Biochemist: The target is an archaeal BFD-like [2Fe-2S]-binding domain-containing protein: MTSTVKVNMRVCDKKCRITATHKENGDLIEIVSDCSKLQKMGEDLKEVSSDDIMDVYHSRIMSPEVRGNVCFECLAVPAVFNAAWLEEGMISKNLARKSGSNSVEFDEL

The starting binder is a nanobody of 115 residues: QLQLVESGGGLVQAGGSMRLSCAASRNIIDYVMGWHRQAPGKQRELVAKIIDDRISYADSVKGRFTISRDNTKNTVYLQMNSLKVEDTAVYYCAAFDPTIGYAYWGQGTQVTVSS

Here is the predicted structure of the unmutated complex.
């Protein structure tokens, strides 16, 4: 089984697809993107452990070594958590399907 | 703050059975409840987890361990059958809150399986 999320960054016009595949004690991670920063992150993050997804504040996903120079505003970093949480049943698949997506929208400019 | 207290651990012979309990200080209905274990010199690993009625197990314990929850008692259980020496570890209860991406942990209970 696998779970996939997509990221569409309108400001920089970059897209990303993140796939989490269940494995013993964690997930395999695949990041496919036309953003070179996310491609680099994907080379450094091939898998995550259960600990990596159960504590965002101490996760390797959030570490300088893994994030590198990925933009702070980029939604791809939280999307890694979402893909893994979805695959591991740590968030509701029914709610995800019903909601479709999350967004940050510029408003009243 | 959610507090978790494990109980039921101890010494048991290989092939035996043991039941662990995890009492929560508050309602657990909205948490992903789980049991993890850490053997000496090893990383802590997931054993079993339950969210709503969906249950999953580590491959090493499938068919031998059963997780269950009683929301009216704010308690989660781990029934461990056909215990092996390799099951020796400190067992931790965890409550993962998906809204903040963080798990609350108990202090752990020692399970020792002797041959």
């Amino acid at each position: 089984m696998t779970s996939t999320v997509k990221v569409n960054m309108r400001v920089c016009d970059k897209k990303c697809r993140i796939t989490a595949t269940h494995k013993e004690n964690g997930d395999l991670i695949e990041i496919v993107s036309d953003c070179s920063k996310l491609q680099k992150m994907g080379e450094d993050l091939k898998e995550v452990s259960s600990d990596d997804i159960m504590d965002v504040y101490h996760s390797r996903i959030m570490s300088p070594e893994v994030r590198g120079n990925v933009c702070f505003e980029c939604l791809a970093v939280p999307a890694v958590f979402n893909a893994a949480w979805l695959e591991e049943g740590m968030i509701s698949k029914n709610l995800a399907r019903k909601s479709g997506s999350n967004s940050v929208e510029f408003d009243e400019l | 703050q959610l507090q978790l207290v494990e109980s039921g651990g101890g010494l048991v012979q290989a092939g035996g059975s043991m039941r662990l309990s995890c009492a929560a200080s508050r309602n657990i209905i909205d948490y992903v409840m789980g049991w993890h274990r850490q053997a000496p010199g090893k990383q802590r690993e997931l054993v079993a987890k339950i969210i709503d009625d969906r249950i999953s197990y580590a491959d090493s314990v499938k068919g031998r361990f059963t997780i269950s929850r009683d929301n009216t008692k704010n308690t989660v259980y781990l029934q461990m059958n056909s215990l092996k020496v390799e099951d020796t570890a400190v067992y931790y209860c965890a409550a993962f809150d998906p809204t903040i991406g963080y798990a609350y942990w108990g202090q752990g209970t020692q399970v020792t399986v002797s041959s």

Where is the site?

Structural biologist: It includes the target's Ser50 to Tyr57 and Trp85 to Lys93 stretches, both part helix and part loop, with Glu24 and Asn25 on another loop. Numbering runs sequentially along each chain, without an antibody scheme. None of these binders has been made or tested; structures and outcomes alike are computed.

Biochemist: Take the binder's Lys49→His, in CDR2. What does the lysine touch, and would the mutation be worth keeping?

Structural biologist: The starting design cannot be placed reliably on the target, so its contacts are unknown. As for keeping it, not especially; predicted binding barely changes. His49 hydrogen-bonds to the backbone of the target's Glu88, to no evident advantage. The starting design remains our baseline.

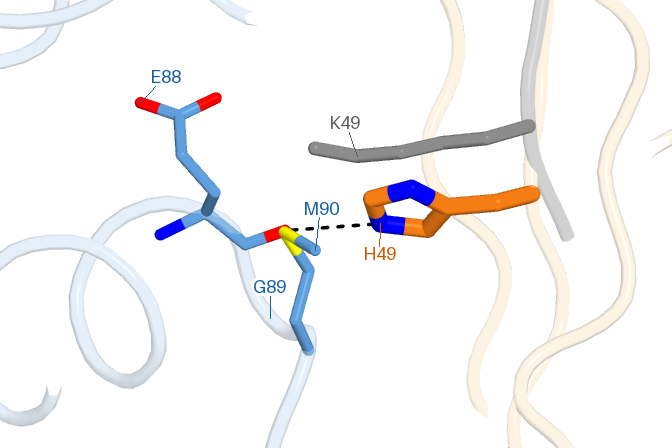
Lys49→His, with the old side chain gray, the new one orange, and the target's Glu88, Gly89 and Met90 blue. Only one of the repeated predictions is pictured each time, with dashes for its possible hydrogen bonds; some don't hold up in repeat predictions, and the text doesn't count them.

Biochemist: Then the contacts of Pro98, in CDR3, are unknown too. Is Pro98→Ala tolerated without loss of affinity?

Structural biologist: Yes, and predicted affinity even improves. Ala98 brushes the target's Trp85, Met90 and Ile91. Such light contact suggests the gain may come from freeing the loop of proline's rigid ring. This mutant becomes the baseline.

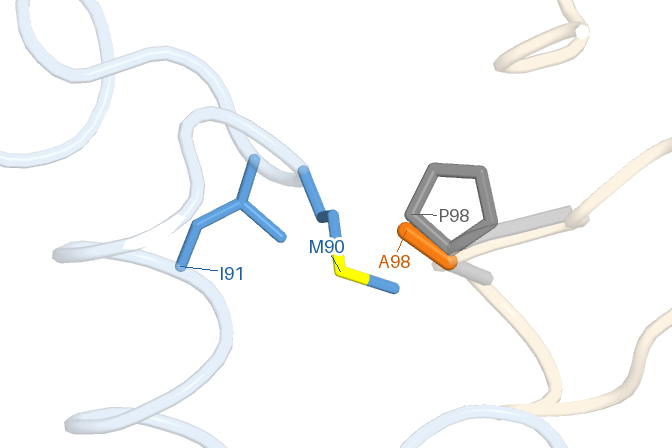
Pro98→Ala beside the target's Met90 and Ile91.

Biochemist: In that baseline, Phe96 of CDR3 rests against the target's Met54, Trp85 and Met90. Does Phe96→Leu make the binder less effective?

Structural biologist: Yes, far less effective in the prediction, with no dependable placement. Leucine is still hydrophobic, but probably cannot replace a broad, flat ring among two methionines and a tryptophan.

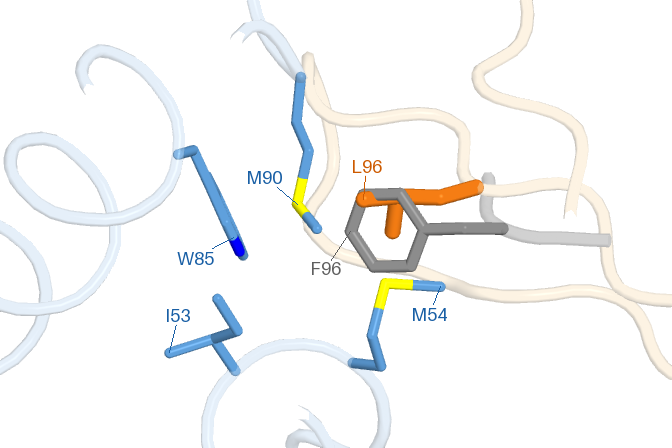
Phe96→Leu with the target's Ile53, Met54, Trp85 and Met90.

Biochemist: Asp52 in CDR2 has no consistent contact with the target. Does Asp52→Glu make the binder stickier?

Structural biologist: No, it is modelled as about equally sticky. Glutamate carries the same charge farther out and still finds no steady partner, so Asp52 stays.

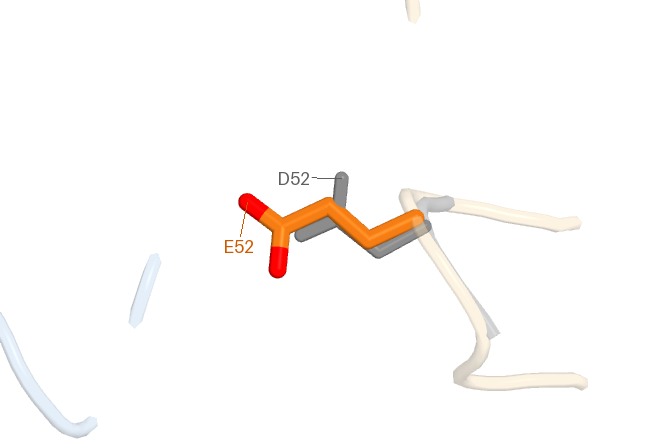
Asp52→Glu, with no target residue near enough to draw.

Biochemist: Back to the binder's Phe96, against the target's Met54, Trp85 and Met90. Would Phe96→Asp be worth adopting?

Structural biologist: No, predicted binding declines sharply, and the mutant has no trustworthy position on the target. Losing the ring and bringing a charge into a nonpolar patch are both likely to be costly.

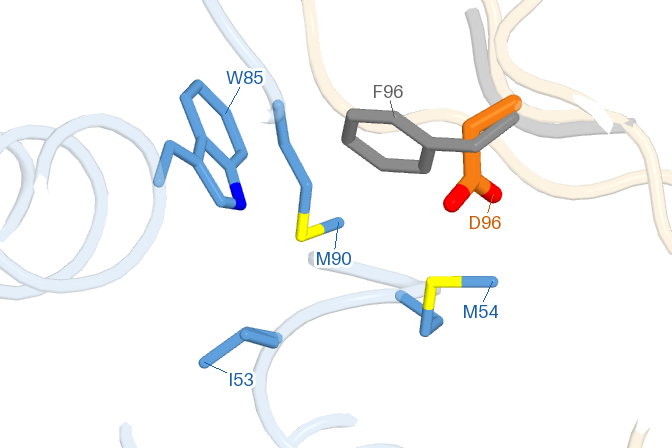
Phe96→Asp laid onto the earlier design's pose, with the target's Ile53, Met54, Trp85 and Met90.

Biochemist: Tyr102 in CDR3 leans on the target's Asp55. Is Tyr102→Ile tolerated?

Structural biologist: Yes, with computed affinity about unchanged. Ile102 lies against the target's Tyr57 instead, so one contact may compensate for the other. The baseline keeps tyrosine.

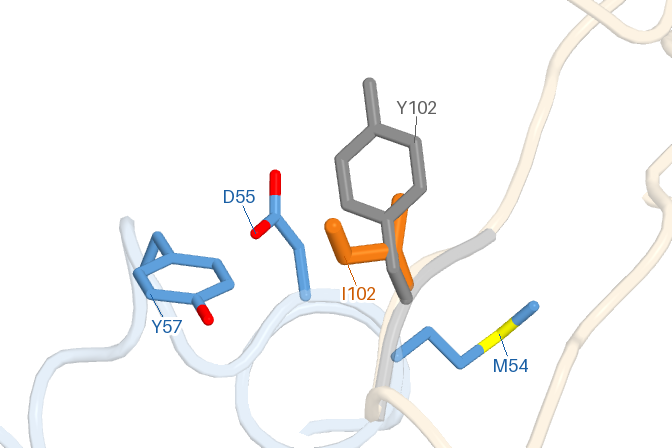
Tyr102→Ile near the target's Met54, Asp55 and Tyr57.

Biochemist: Gly101 in CDR3 makes a backbone-to-backbone hydrogen bond with the target's Val56. Does Gly101→Glu render the binder less effective?

Structural biologist: Yes, it is predicted to be much less effective, and no clear binding arrangement emerges. Where two backbones approach so closely, there may be no room for a side chain.

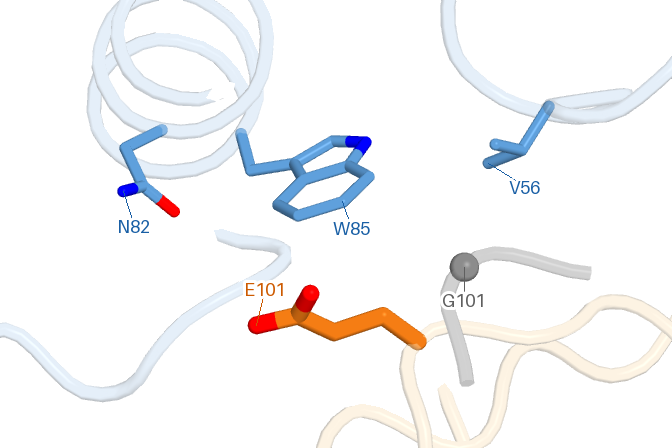
Gly101→Glu with the target's Val56, Asn82 and Trp85.

Biochemist: Gly101→Ala adds only a methyl at that same bond to the target's Val56. Is this mutant stickier?

Structural biologist: No, it is expected to be less sticky, and its placement is uncertain. Even a methyl may crowd the contact, or the loop may need backbone angles that glycine adopts most easily.

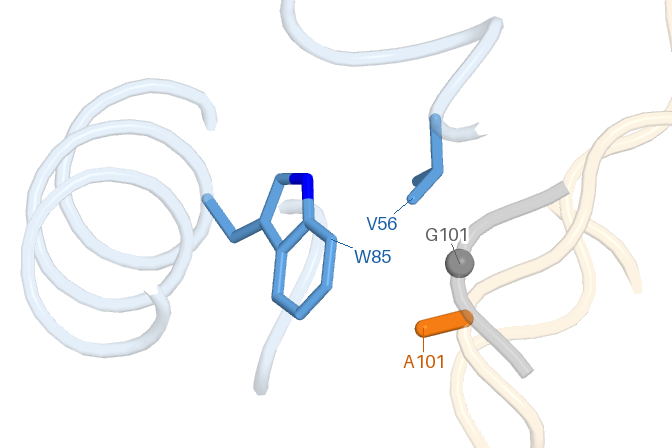
Gly101→Ala beside the target's Val56 and Trp85.

Biochemist: Phe96→Val puts a branched side chain where the binder's ring meets the target's Met54, Trp85 and Met90. Would it be worth keeping?

Structural biologist: No, computed binding falls steeply, leaving no reliable contacts to describe. Valine is probably too short to span those target residues.

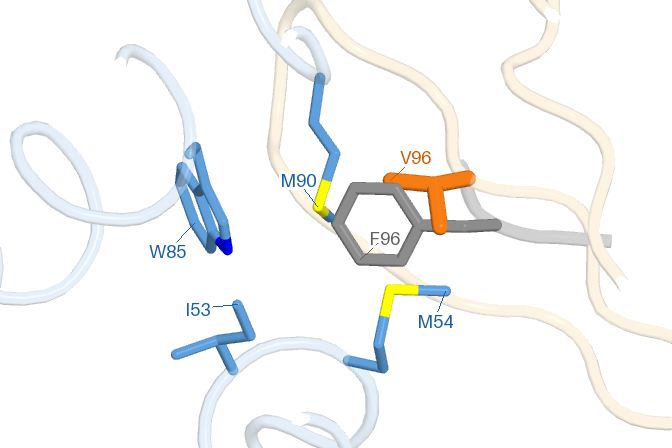
Phe96→Val with the target's Ile53, Met54, Trp85 and Met90.

Biochemist: Gly101→Ser puts a small polar group at the binder's backbone link to the target's Val56. Is it tolerated without loss of affinity?

Structural biologist: No, much of the predicted affinity is lost, and the complex is poorly defined. Like glutamate and alanine, serine points to a need for glycine's compactness or flexibility.

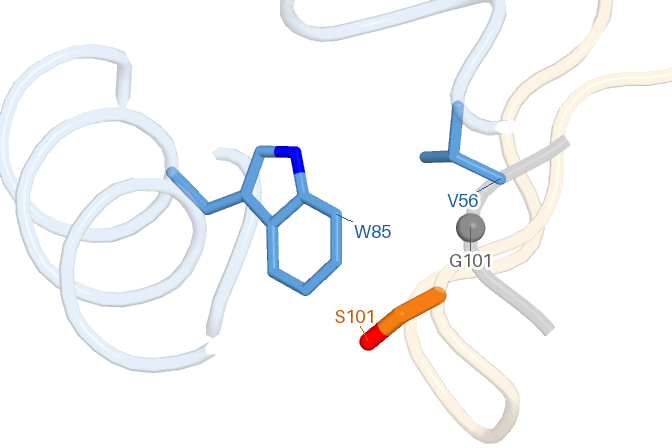
Gly101→Ser near the target's Val56 and Trp85.

Biochemist: Phe96→Tyr adds a hydroxyl to the binder's ring that contacts the target's Met54, Trp85 and Met90. Is the binder less effective?

Structural biologist: Yes, far less effective by prediction, with no convincing placement. Being aromatic is apparently not enough. The hydroxyl may clash, or be buried without a hydrogen-bonding partner.

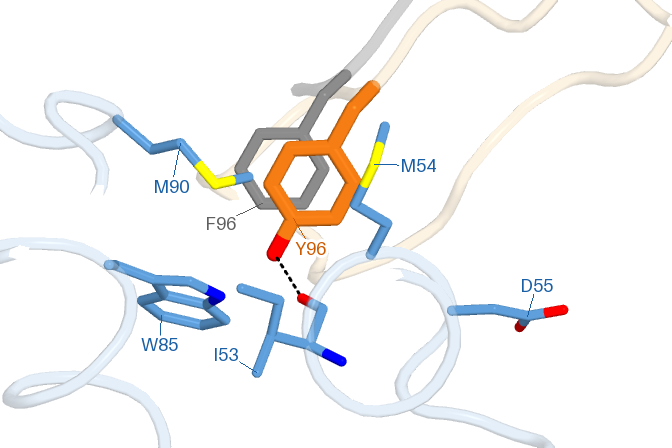
Phe96→Tyr with the target's Ile53, Met54, Asp55, Trp85 and Met90.

Biochemist: Ala103 in CDR3 sits against the target's Met54, and their backbones share a hydrogen bond. Does Ala103→Gln make the binder stickier?

Structural biologist: No, it is modelled as far less sticky, and its contacts cannot be assigned with confidence. The longer side chain may force the backbones apart. Alanine stays.

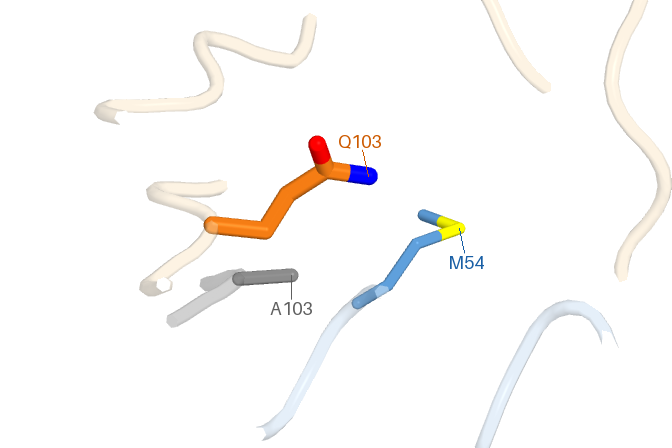
Ala103→Gln beside the target's Met54.

Biochemist: The baseline's Ala98 only grazes the target's Trp85, Met90 and Ile91. If Ala98→Leu were adopted, would it be worth keeping?

Structural biologist: No, predicted binding declines, and the binder's position becomes unclear. With alanine ahead of both proline and leucine, this spot seems to suit a small residue that leaves the backbone unconstrained.

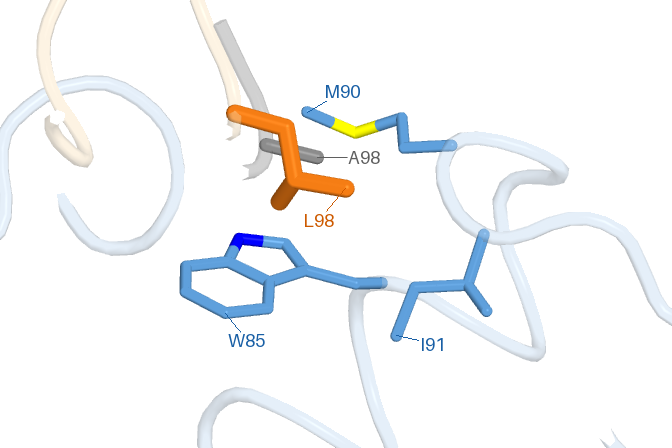
Ala98→Leu with the target's Trp85, Met90 and Ile91.

Biochemist: Ile100 in CDR3 makes glancing contact with the target's Val56 and Tyr57. Is Ile100→Leu tolerated?

Structural biologist: Yes, expected affinity is essentially unchanged. Leucine skims the same residues, and branching probably matters little in so loose a contact. Ile100 is retained.

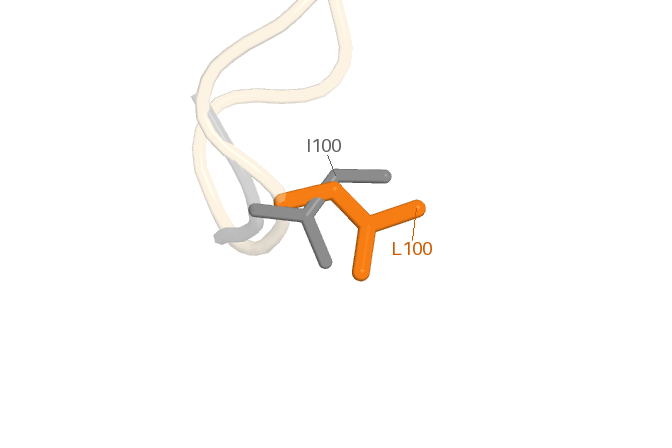
Ile100→Leu, with no target residue close enough to be drawn.

Biochemist: Asp97 in CDR3 has no lasting partner on the target. Does Asp97→Ser render the binder less effective?

Structural biologist: No, it is predicted to be more effective. Ser97 has no steady partner either, but the binder's Ala98 now settles against the target's Trp85, while its Ala103 loses packing against the target's Met54. The contacts don't fully explain the gain; the loop may shift, or shedding a negative charge may help near an acidic site. This is the new baseline, with Ala98 and Ser97.

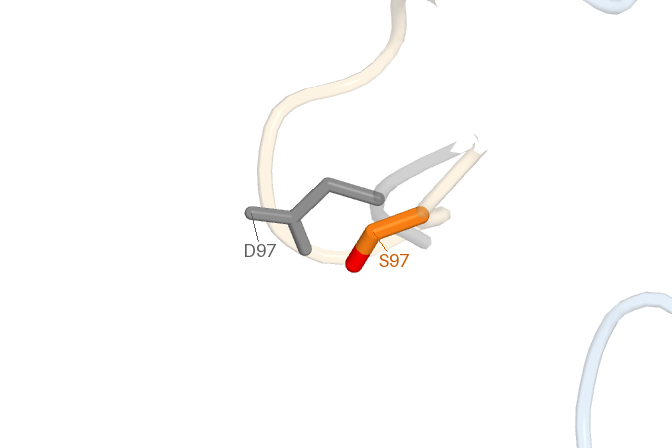
Asp97→Ser, with no target residue within drawing range.

Biochemist: Ile51 in CDR2 lies against the target's Gly89. Does Ile51→Phe make the binder stickier?

Structural biologist: Yes, far stickier in the prediction. Phe51 presses against the target's Met90 and Ile91. The binder's Lys49 also gains packing with the target's Glu88, and its Arg54 with the target's Lys93. The larger ring probably reaches more hydrophobic surface and seats CDR2 more closely. The mutation joins the baseline.

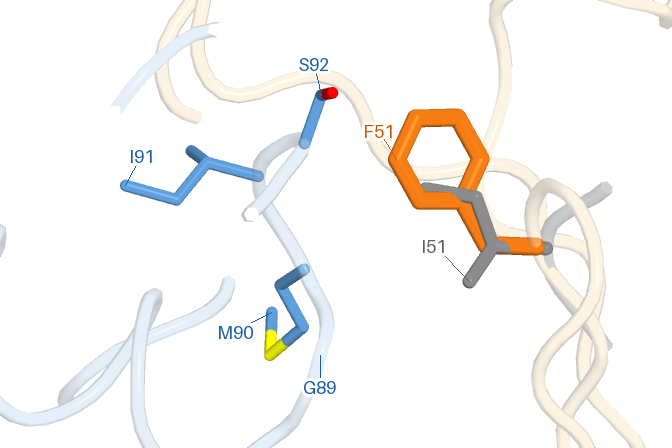
Ile51→Phe with the target's Gly89, Met90, Ile91 and Ser92.

Biochemist: Thr99 in CDR3 makes no persistent target contact. Would Thr99→Arg be worth keeping?

Structural biologist: Not especially; computed binding barely changes. Arginine also finds no regular partner, so its charge presumably has little to act on. Thr99 stays.

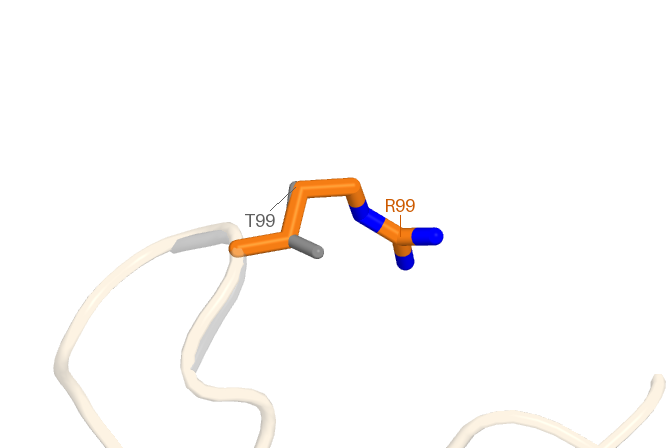
Thr99→Arg, with no target residue near enough to show.

Biochemist: Which design comes out best overall?

Structural biologist: The one carrying Ile51→Phe, Asp97→Ser and Pro98→Ala: QLQLVESGGGLVQAGGSMRLSCAASRNIIDYVMGWHRQAPGKQRELVAKIFDDRISYADSVKGRFTISRDNTKNTVYLQMNSLKVEDTAVYYCAAFSATIGYAYWGQGTQVTVSS

It is predicted to bind far better than the start, though confidence in its interface is only moderate.

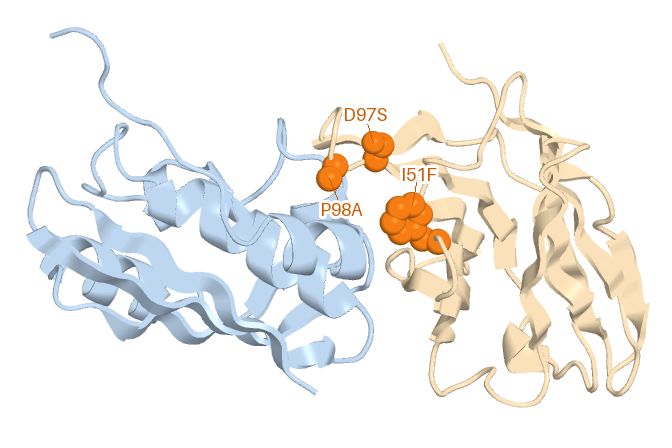
The whole final complex, with the target pale blue, the binder pale orange, and side chains that differ from the start as orange spheres.

Biochemist: So what does this target want from a binder?

Structural biologist: The predictions favor closely fitted hydrophobic cover for the target's Met54, Trp85, Met90 and Ile91. The binder supplies it through Phe96 and Phe51, with a small alanine at 98. Its Val32 also meets the target's Met90, and its framework His36 and Trp105 meet the target's Met54, though no mutant probes those contacts.

They also favor backbone pairing, from the binder's Gly101 and Ala103 to the target's Val56 and Met54, and serine over aspartate at binder position 97. Modelled salt bridges join the binder's Arg44 and Lys49 to the target's Asp51 and Glu88, respectively, but their value in the final design is not isolated.

Biochemist: And what should a designer avoid?

Structural biologist: On the binder, the predictions argue against trading Phe96 for something smaller, charged or hydroxylated, adding a side chain at 101, enlarging Ala103, or placing proline or a bulky residue at 98. The mutations at 52, 99, 100 and 102 make little predicted difference. The favored pattern is phenylalanine on the hydrophobic patches and very small residues where the backbones meet.